# Mutating a minibinder against a spore coat protein U domain

The target was a spore coat protein U (SCPU) domain-containing protein from Aureimonas: MVRLKHALFVIVGLGSVLPQDADAGTATVTFTGTVATSCSVNVVNGTGTLTTNGALNNLSSKNPGGSPAKVDITTTGGVRVSLDAVSSATTPASDTTTTAWNPTYSMSGAQTVTETGVSTLMTGAGTRNVDINLTGTKSGGDSFIDGNYAATVTVRCE

The starting design was a 66-residue minibinder: NEEEEEEELMKGIDPNTAESFRYLFKNAESKKQRKSLRKQLEKMKEKPDRAKVLFVGYDEKKLKSQ

The predicted pose of the binder on its target:
Amino acid sequence: MVRLKHALFVIVGLGSVLPQDADAGTATVTFTGTVATSCSVNVVNGTGTLTTNGALNNLSSKNPGGSPAKVDITTTGGVRVSLDAVSSATTPASDTTTTAWNPTYSMSGAQTVTETGVSTLMTGAGTRNVDINLTGTKSGGDSFIDGNYAATVTVRCE
Amino acid sequence: NEEEEEEELMKGIDPNTAESFRYLFKNAESKKQRKSLRKQLEKMKEKPDRAKVLFVGYDEKKLKSQ
């Protein structure tokens, strides 16, 4: 008696159901960085020289024989450059009259700034070559006198 | 001593500015003037985002005699 009865042949094959949601083995690696806002002031020539006019009522680095002080400013941009009012000056003992000090600066290099006494926005990254000038003025018939003058100017980049 | 302290302060500033301070100290006319110069020198050091620069007006007749 040959058993020809095929009772059950349910093939539990995995069939064609394959994992189709597997990632293709790719990965994204992201490198990020942040550049902090920065500014540095490098002194190129920390001394300017002042000379008088013929009337002795103007003492300036812009007069003949005078010279500016020079700094380089390197920044990422988005900072302002300014000069403080002169807070510190040495004058001859017999010079007792008031001097009006007016500091100014100009720039070349990464940004051109025409000579100014007011704050300027640094509009981009790079290095600016900065000339700093100073003018002292006597008024009311007052004069600069024989002796040594020394005044300091602060340049800020913030 | 004061001279030694002044030279230490000068090491931290631009060489041209240091030389100008040496001239100003050498030719200071009074104790008040010397004290004022010392205060200016002491304040010359600044943070990296700023600097102090010095402007000097010499007696031109005395400069020729140097």
């Amino acid at each position: 008696m040959v058993r020809l009865k095929h009772a059950l042949f349910v093939i539990v094959g995995l069939g064609s159901v394959l994992p189709q949601d597997a990632d293709a083995g790719t990965a994204t690696v992201t490198f990020t960085g942040t550049v902090a806002t920065s500014c540095s002031v490098n002194v190129v020539n920390g001394t300017g020289t002042l000379t008088t006019n013929g009337a002795l009522n103007n003492l300036s680095s812009k007069n003949p024989g005078g010279s500016p002080a020079k700094v380089d400013i390197t920044t990422t941009g988005g900072v302002r450059v300014s000069l403080d009012a002169v807070s510190s000056a040495t004058t001859p003992a017999s010079d007792t009259t008031t001097t009006a000090w007016n500091p100014t600066y100009s720039m070349s290099g990464a940004q051109t700034v025409t000579e100014t006494g007011v704050s300027t926005l640094m509009t981009g990254a790079g290095t600016r070559n900065v000339d700093i000038n100073l003018t002292g003025t006597k008024s009311g018939g007052d004069s600069f006198i024989d002796g040594n003058y020394a005044a300091t100017v602060t340049v800020r980049c913030e | 001593n004061e001279e030694e302290e002044e030279e230490e302060l000068m090491k931290g500033i631009d060489p041209n500015t240091a030389e100008s301070f040496r001239y100003l100290f050498k030719n200071a006319e009074s104790k008040k003037q010397r004290k004022s110069l010392r205060k200016q020198l002491e304040k010359m050091k600044e943070k990296p985002d700023r600097a102090k620069v010095l402007f000097v007006g010499y007696d031109e007749k005395k400069l020729k005699s140097q």

The site was a long groove between two stretches of the target, roughly Val41 to Leu50 and Tyr149 to Cys157. Binder residues Pro48 to Gly57 lay along it, mostly as a β-strand, making backbone hydrogen bonds to both sides. Outside the groove, the binder's second helix met target Asn45 to Thr47, and its third helix rested around target Thr90.

All structures and binding effects described here were computed, and none was measured. Each variant was built on and compared with the best design up to that point, called the reference.

## 1. Lysine in place of Gln33, methionine in place of Ala51

Binder Gln33, in the third helix, touched target Thr90 and hydrogen-bonded to the Thr91 backbone. Binder Ala51, in the strand, sat against target Val41 and paired with Val155. Placed in the reference, the two mutations shifted predicted binding very unfavorably and were dropped.

Lys33 moved its hydrogen bond to the backbone of target Asn148, while Met51 contacted target Val41, Val43 and Val155. The binder shifted, and its Ser36 lost target Thr90. Methionine may have been too bulky for the groove, but neither mutation was tested alone.

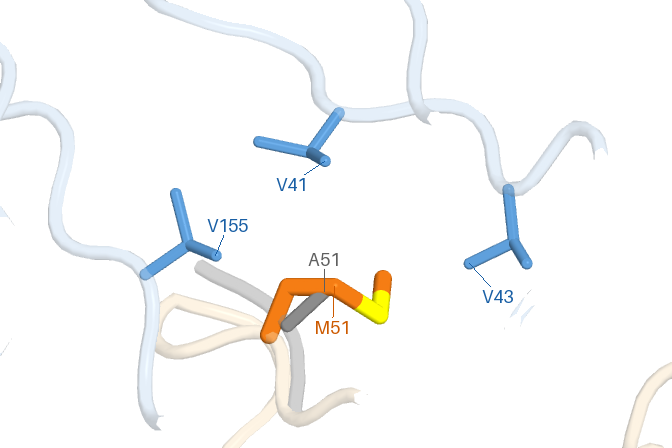
Methionine in place of binder Ala51 near target Val41, Val43 and Val155, with the old side chain gray, the new one orange and target residues blue. In every panel, a dashed line is a polar contact in that particular model; the description keeps to bonds found in a majority of the models.

## 2. Glutamate in place of Leu54

Binder Leu54, midway along the strand, made backbone hydrogen bonds with target Gly46 and Gly48. This mutation was predicted to weaken binding greatly.

The variant could not be placed reliably on the target. Glutamate can make the same backbone bonds, so the cost may have come from bringing a charge into uncharged surroundings.

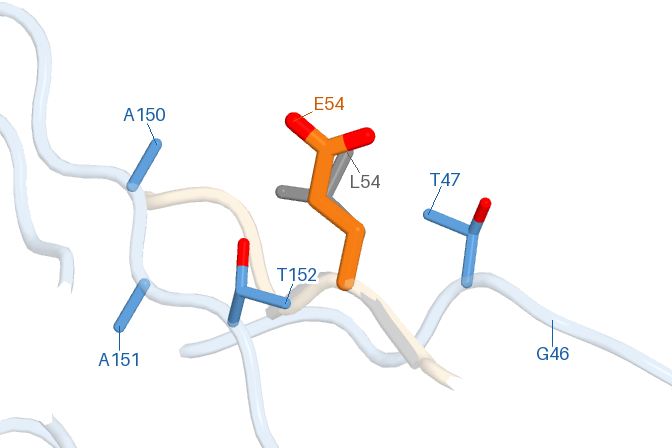
Glutamate in place of binder Leu54, with target Gly46, Thr47 and Ala150 to Thr152.

## 3. Leucine in place of Gly57, alanine in place of Lys64

Binder Gly57 paired with target Tyr149 through the backbone, while binder Lys64, in the fourth helix, had no lasting target contact. Carrying both mutations, the binder was expected to attach more firmly, and this variant became the reference.

Leu57 kept the pairing and added side-chain contacts with target Leu50, Leu59 and Tyr149. Binder Ser20 and Asp59 also gained hydrogen bonds to target Thr47 and Asn148, respectively. Covering a hydrophobic patch that glycine left bare was the likeliest benefit, though a contribution from Ala64 could not be excluded.

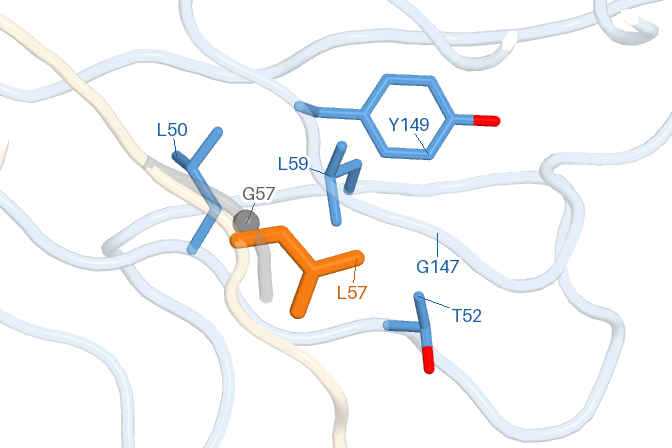
Leucine in place of binder Gly57, with target Leu50, Thr52, Leu59, Gly147 and Tyr149.

## 4. Glutamate in place of Arg50

Binder Arg50, at the start of the strand, lay against target Arg156 despite their like charges. In predicted binding, the advantage went to the reference.

Glu50 formed a salt bridge with Arg156, but binder Asn16, Ser20 and Gln40 each lost an interaction as other contacts appeared. The cause was unclear, and an attractive new charge pair evidently did not guarantee a better design.

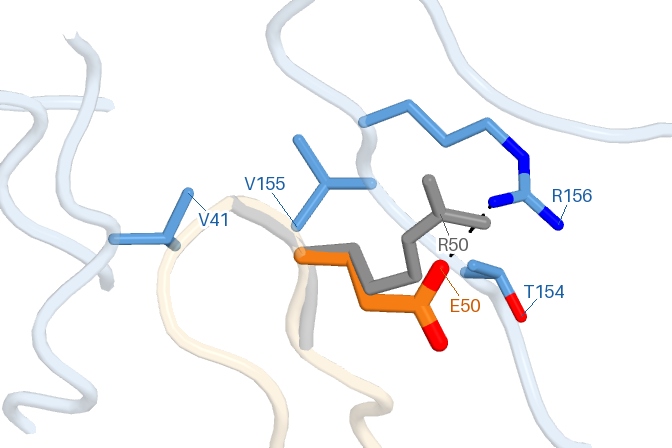
Glutamate in place of binder Arg50, with target Val41 and Thr154 to Arg156.

## 5. Arginine in place of Lys52

Binder Lys52 reached from the strand to touch and hydrogen-bond with target Thr154. Introduced into the reference, arginine moved computed binding sharply in the wrong direction.

Arg52 leaned on target Thr152 instead, and binder Asn16 and Ser20 lost contacts. Since the charge was unchanged, the broader guanidinium group may have suited this threonine-rich surface less well than lysine's compact amine.

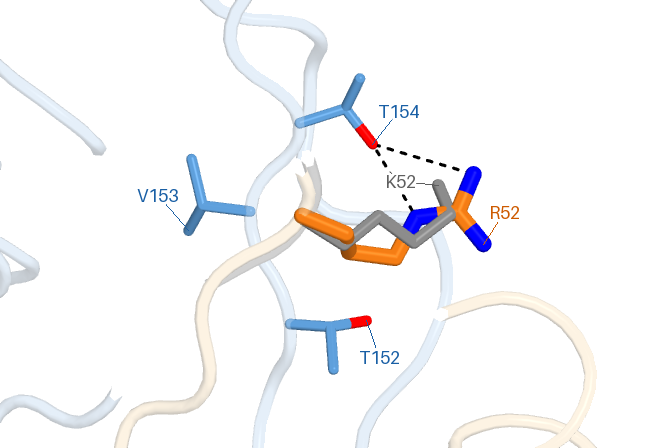
Arginine in place of binder Lys52, with target Thr152, Val153 and Thr154.

## 6. Serine in place of Gln33

Binder Gln33 rested on target Thr90 and hydrogen-bonded to the Thr91 backbone. In the screen, serine was predicted to weaken binding.

Ser33 only grazed those threonines. It was probably too short to span the distance from the helix to the target's backbone.

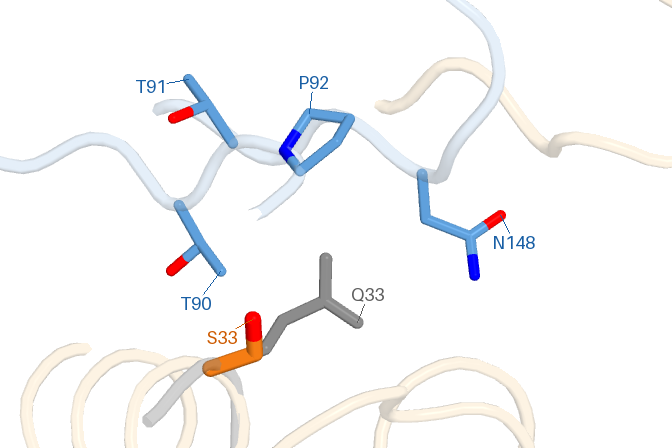
Serine in place of binder Gln33, with target Thr90, Thr91, Pro92 and Asn148.

## 7. Tyrosine in place of Val53

Binder Val53 pointed into the groove among target Gly46, Ala69, Ile132 and Val153, and paired with the Val153 backbone. With tyrosine there, the binder was expected to attach far less firmly.

No trustworthy bound arrangement emerged. A pocket that fitted valine probably lacked room for a phenol ring, which could have kept the strand from seating.

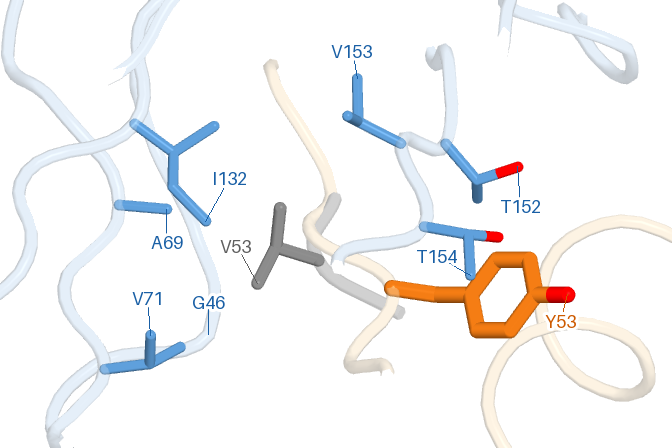
Tyrosine in place of binder Val53, laid onto the earlier design's pose, with target residues including Gly46, Ala69, Val71, Ile132 and Val153.

## 8. Aspartate in place of Glu29

In the reference, the binder's loop residue Glu29 touched target Pro92. The computed binding comparison favored the variant, which became the new reference.

Asp29 traded that contact for a hydrogen bond to the backbone of target Ala93. With the same charge and one methylene less, it plausibly held its carboxylate at a better distance from this target loop.

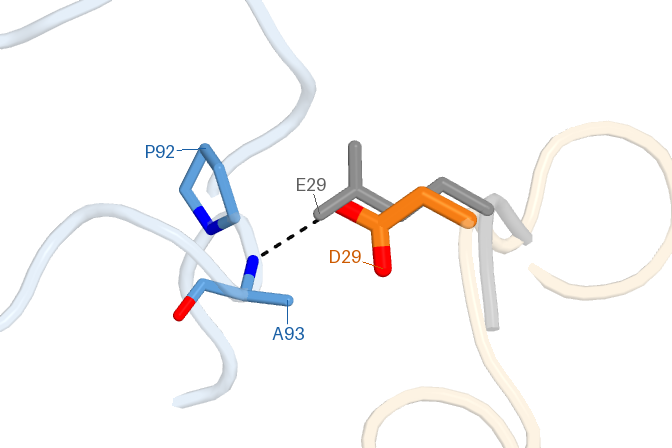
Aspartate in place of binder Glu29, with target Pro92 and Ala93.

## 9. Isoleucine in place of Thr17, arginine in place of Lys52

Binder Thr17, in the second helix, hydrogen-bonded to target Gly46 and Thr47, and binder Lys52 to target Thr154. Together, the mutations caused a large unfavorable shift in predicted binding.

Ile17 touched Gly46 but made no hydrogen bonds, and binder Arg50 lost a salt bridge with target Glu158. Arg52 kept the Thr154 bond this time. Losing the threonine hydroxyl may have mattered, but Arg52 had already been costly alone.

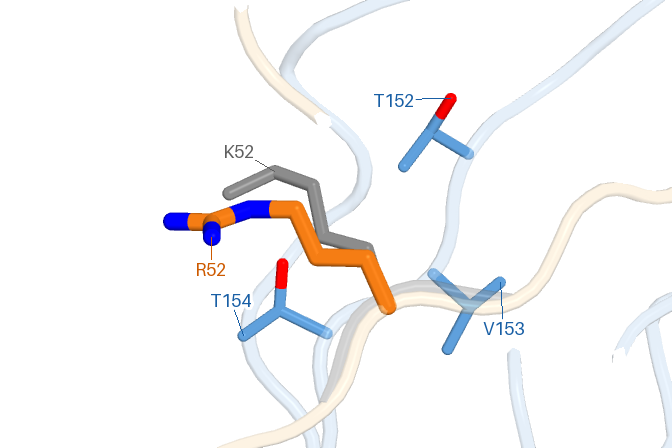
Arginine in place of binder Lys52, beside target Thr152 to Thr154.

## 10. Threonine in place of Asn16, arginine in place of Lys52

Binder Asn16, in the second helix, touched and hydrogen-bonded to target Asn45, as binder Lys52 did with target Thr154. This pair was predicted to weaken binding severely.

Thr16 hardly reached target Asn45 or Thr47, and binder Thr17 lost its backbone bond to Thr47. Arg52 contacted target Thr152 and still bonded to Thr154. This variant could not separate the two effects.

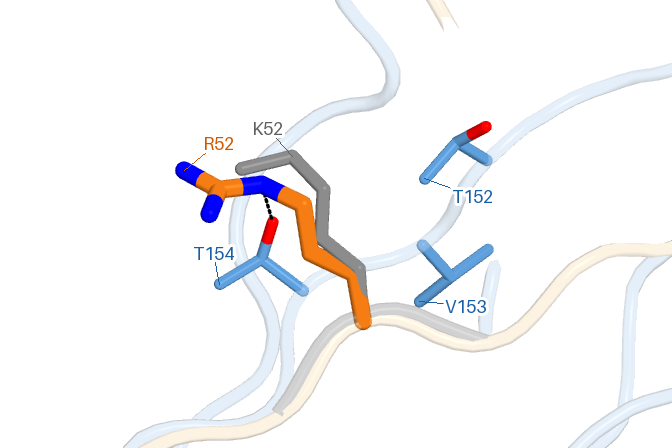
Arginine in place of binder Lys52, shown with target Thr152, Val153 and Thr154.

## 11. Threonine in place of Asn16

Here binder Asn16, the partner of target Asn45, was mutated alone. Carrying threonine, the binder was expected to hold the target much less firmly.

Thr16 again made only glancing contact, so this mutation needed no help from Arg52 to do damage. Asparagine's amide probably supplied a reach and geometry that the shorter, branched threonine could not match.

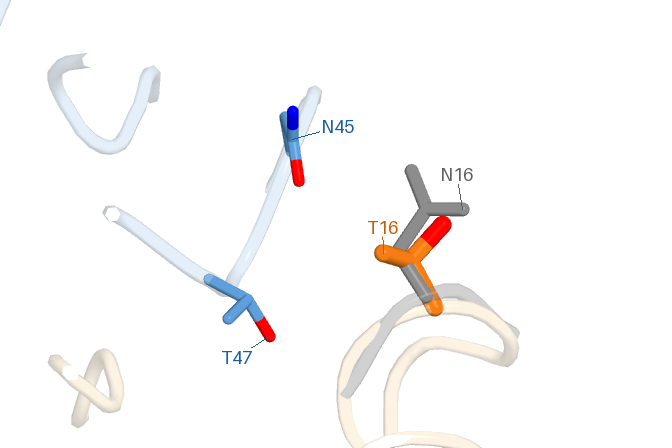
Threonine in place of binder Asn16, with target Asn45 and Thr47.

## 12. Threonine in place of Asn16, glutamate in place of Arg50

Binder Asn16 bonded to target Asn45, while binder Arg50 lay on target Arg156 and formed a salt bridge with Glu158. Between variant and reference, predicted binding favored the reference.

Thr16 lost the Asn45 bond. Glu50 bridged to Arg156 and touched target Thr154, to which binder Lys52 no longer hydrogen-bonded. The setback was smaller than with Thr16 alone, even though Glu50 had been unfavorable earlier, suggesting that the effects did not simply add.

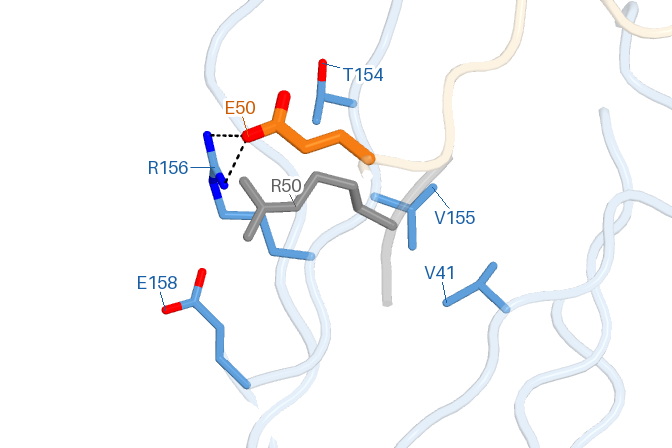
Glutamate in place of binder Arg50, with target Val41, Thr154 to Arg156 and Glu158.

## 13. Phenylalanine in place of Gln33, aspartate in place of Leu54

Binder Gln33 engaged target Thr90 and Thr91, and binder Leu54 paired with target Gly46 and Gly48. Placed in the reference, these mutations shifted modelled binding strongly for the worse.

The binder's position was too uncertain to assign contacts. Aspartate is a poor strand former, and the result echoed glutamate at position 54. However, phenylalanine also removed the amide of Gln33, so both could have contributed.

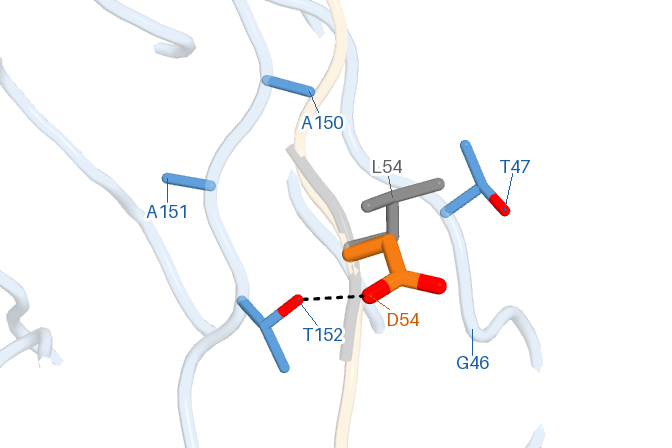
Aspartate in place of binder Leu54, with target Gly46, Thr47 and Ala150 to Thr152.

## 14. Serine in place of Asn1

Asn1, at the binder's amino terminus, had no persistent contact with the target. Serine was predicted to weaken binding.

Ser1 had no such contact either, and the interface did not explain the result.

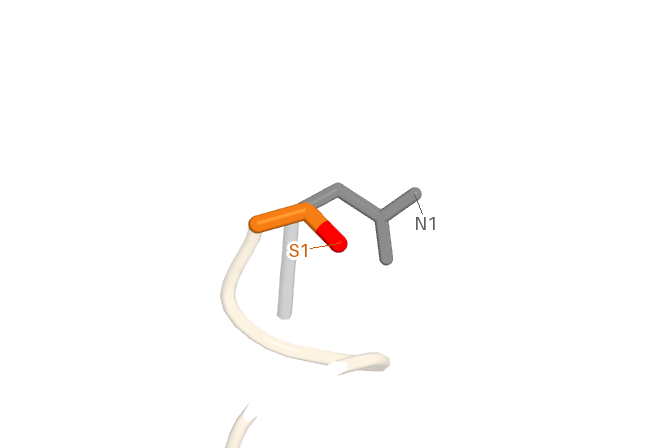
Serine in place of binder Asn1, with no target residue close enough to be drawn.

## 15. Phenylalanine in place of Leu57

Binder Leu57 lay against target Leu50, Leu59 and Tyr149. With phenylalanine, the binder was expected to attach more firmly, and this variant became the reference.

Phe57 kept those contacts and the backbone pairing, and also reached target Thr51. The larger ring probably covered the hydrophobic patch more fully. This single mutation supported the idea that position 57 had contributed in variant 3.

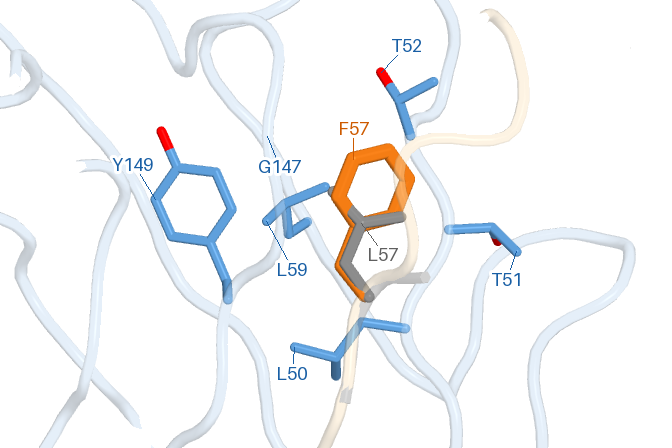
Phenylalanine in place of binder Leu57, with target Leu50 to Thr52, Leu59, Gly147 and Tyr149.

## 16. Arginine in place of Thr17

Binder Thr17 used its hydroxyl to bond with target Thr47 and the Gly46 backbone, and its own backbone also bonded to Thr47. In computed binding, the reference held the advantage.

Arg17 kept that last bond and touched target Val43 and Gly46, while binder Asn16 and Ser20 gained bonds to Thr47. These additions apparently did not make up for the missing hydroxyl, which Ile17 had also lacked.

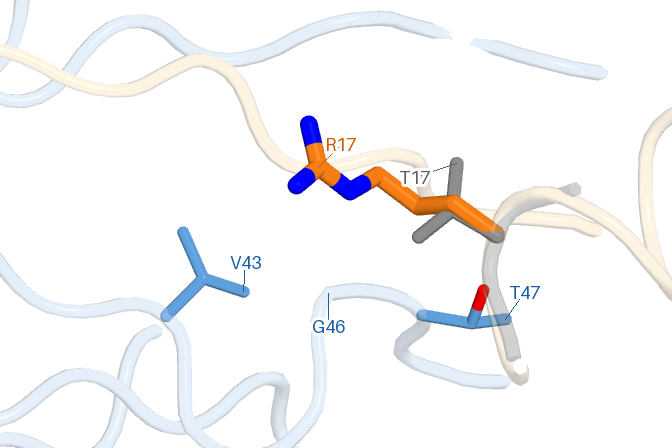
Arginine in place of binder Thr17, with target Val43, Gly46 and Thr47.

## What this target wants from a binder

The best design was variant 15: NEEEEEEELMKGIDPNTAESFRYLFKNADSKKQRKSLRKQLEKMKEKPDRAKVLFVFYDEKKLASQ

It carried aspartate in place of Glu29, phenylalanine in place of Gly57 and alanine in place of Lys64. Its predicted binding was far better than the starting design's, and its interface was modelled with confidence.

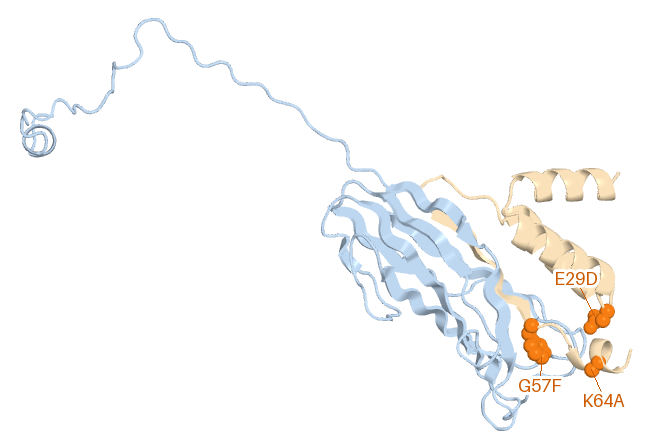
The whole final complex, with the target pale blue, the binder pale orange and the side chains that differ from the start as orange spheres.

The predictions favored a binder strand paired with both sides of the groove, with hydrophobic side chains sized to each spot: valine at 53, phenylalanine at 57 and possibly something as small as alanine at 51. Binder Phe55 was well buried among target Leu50, Ala69, Ile132, Leu134 and Val153, but was never varied.

Around the groove, they favored polar side chains of the right reach. Binder Asn16 and Thr17 served target Asn45 to Thr47, binder Asp29 and Gln33 served the target backbone at Ala93 and Thr91, and binder Lys52 served target Thr154.

They disfavored tyrosine at binder position 53, an acidic residue at 54, arginine at 52 or 17, glutamate at 50, and shorter side chains at 16 or 33. Added bulk paid off only at position 57, where a hydrophobic patch on the target lay open.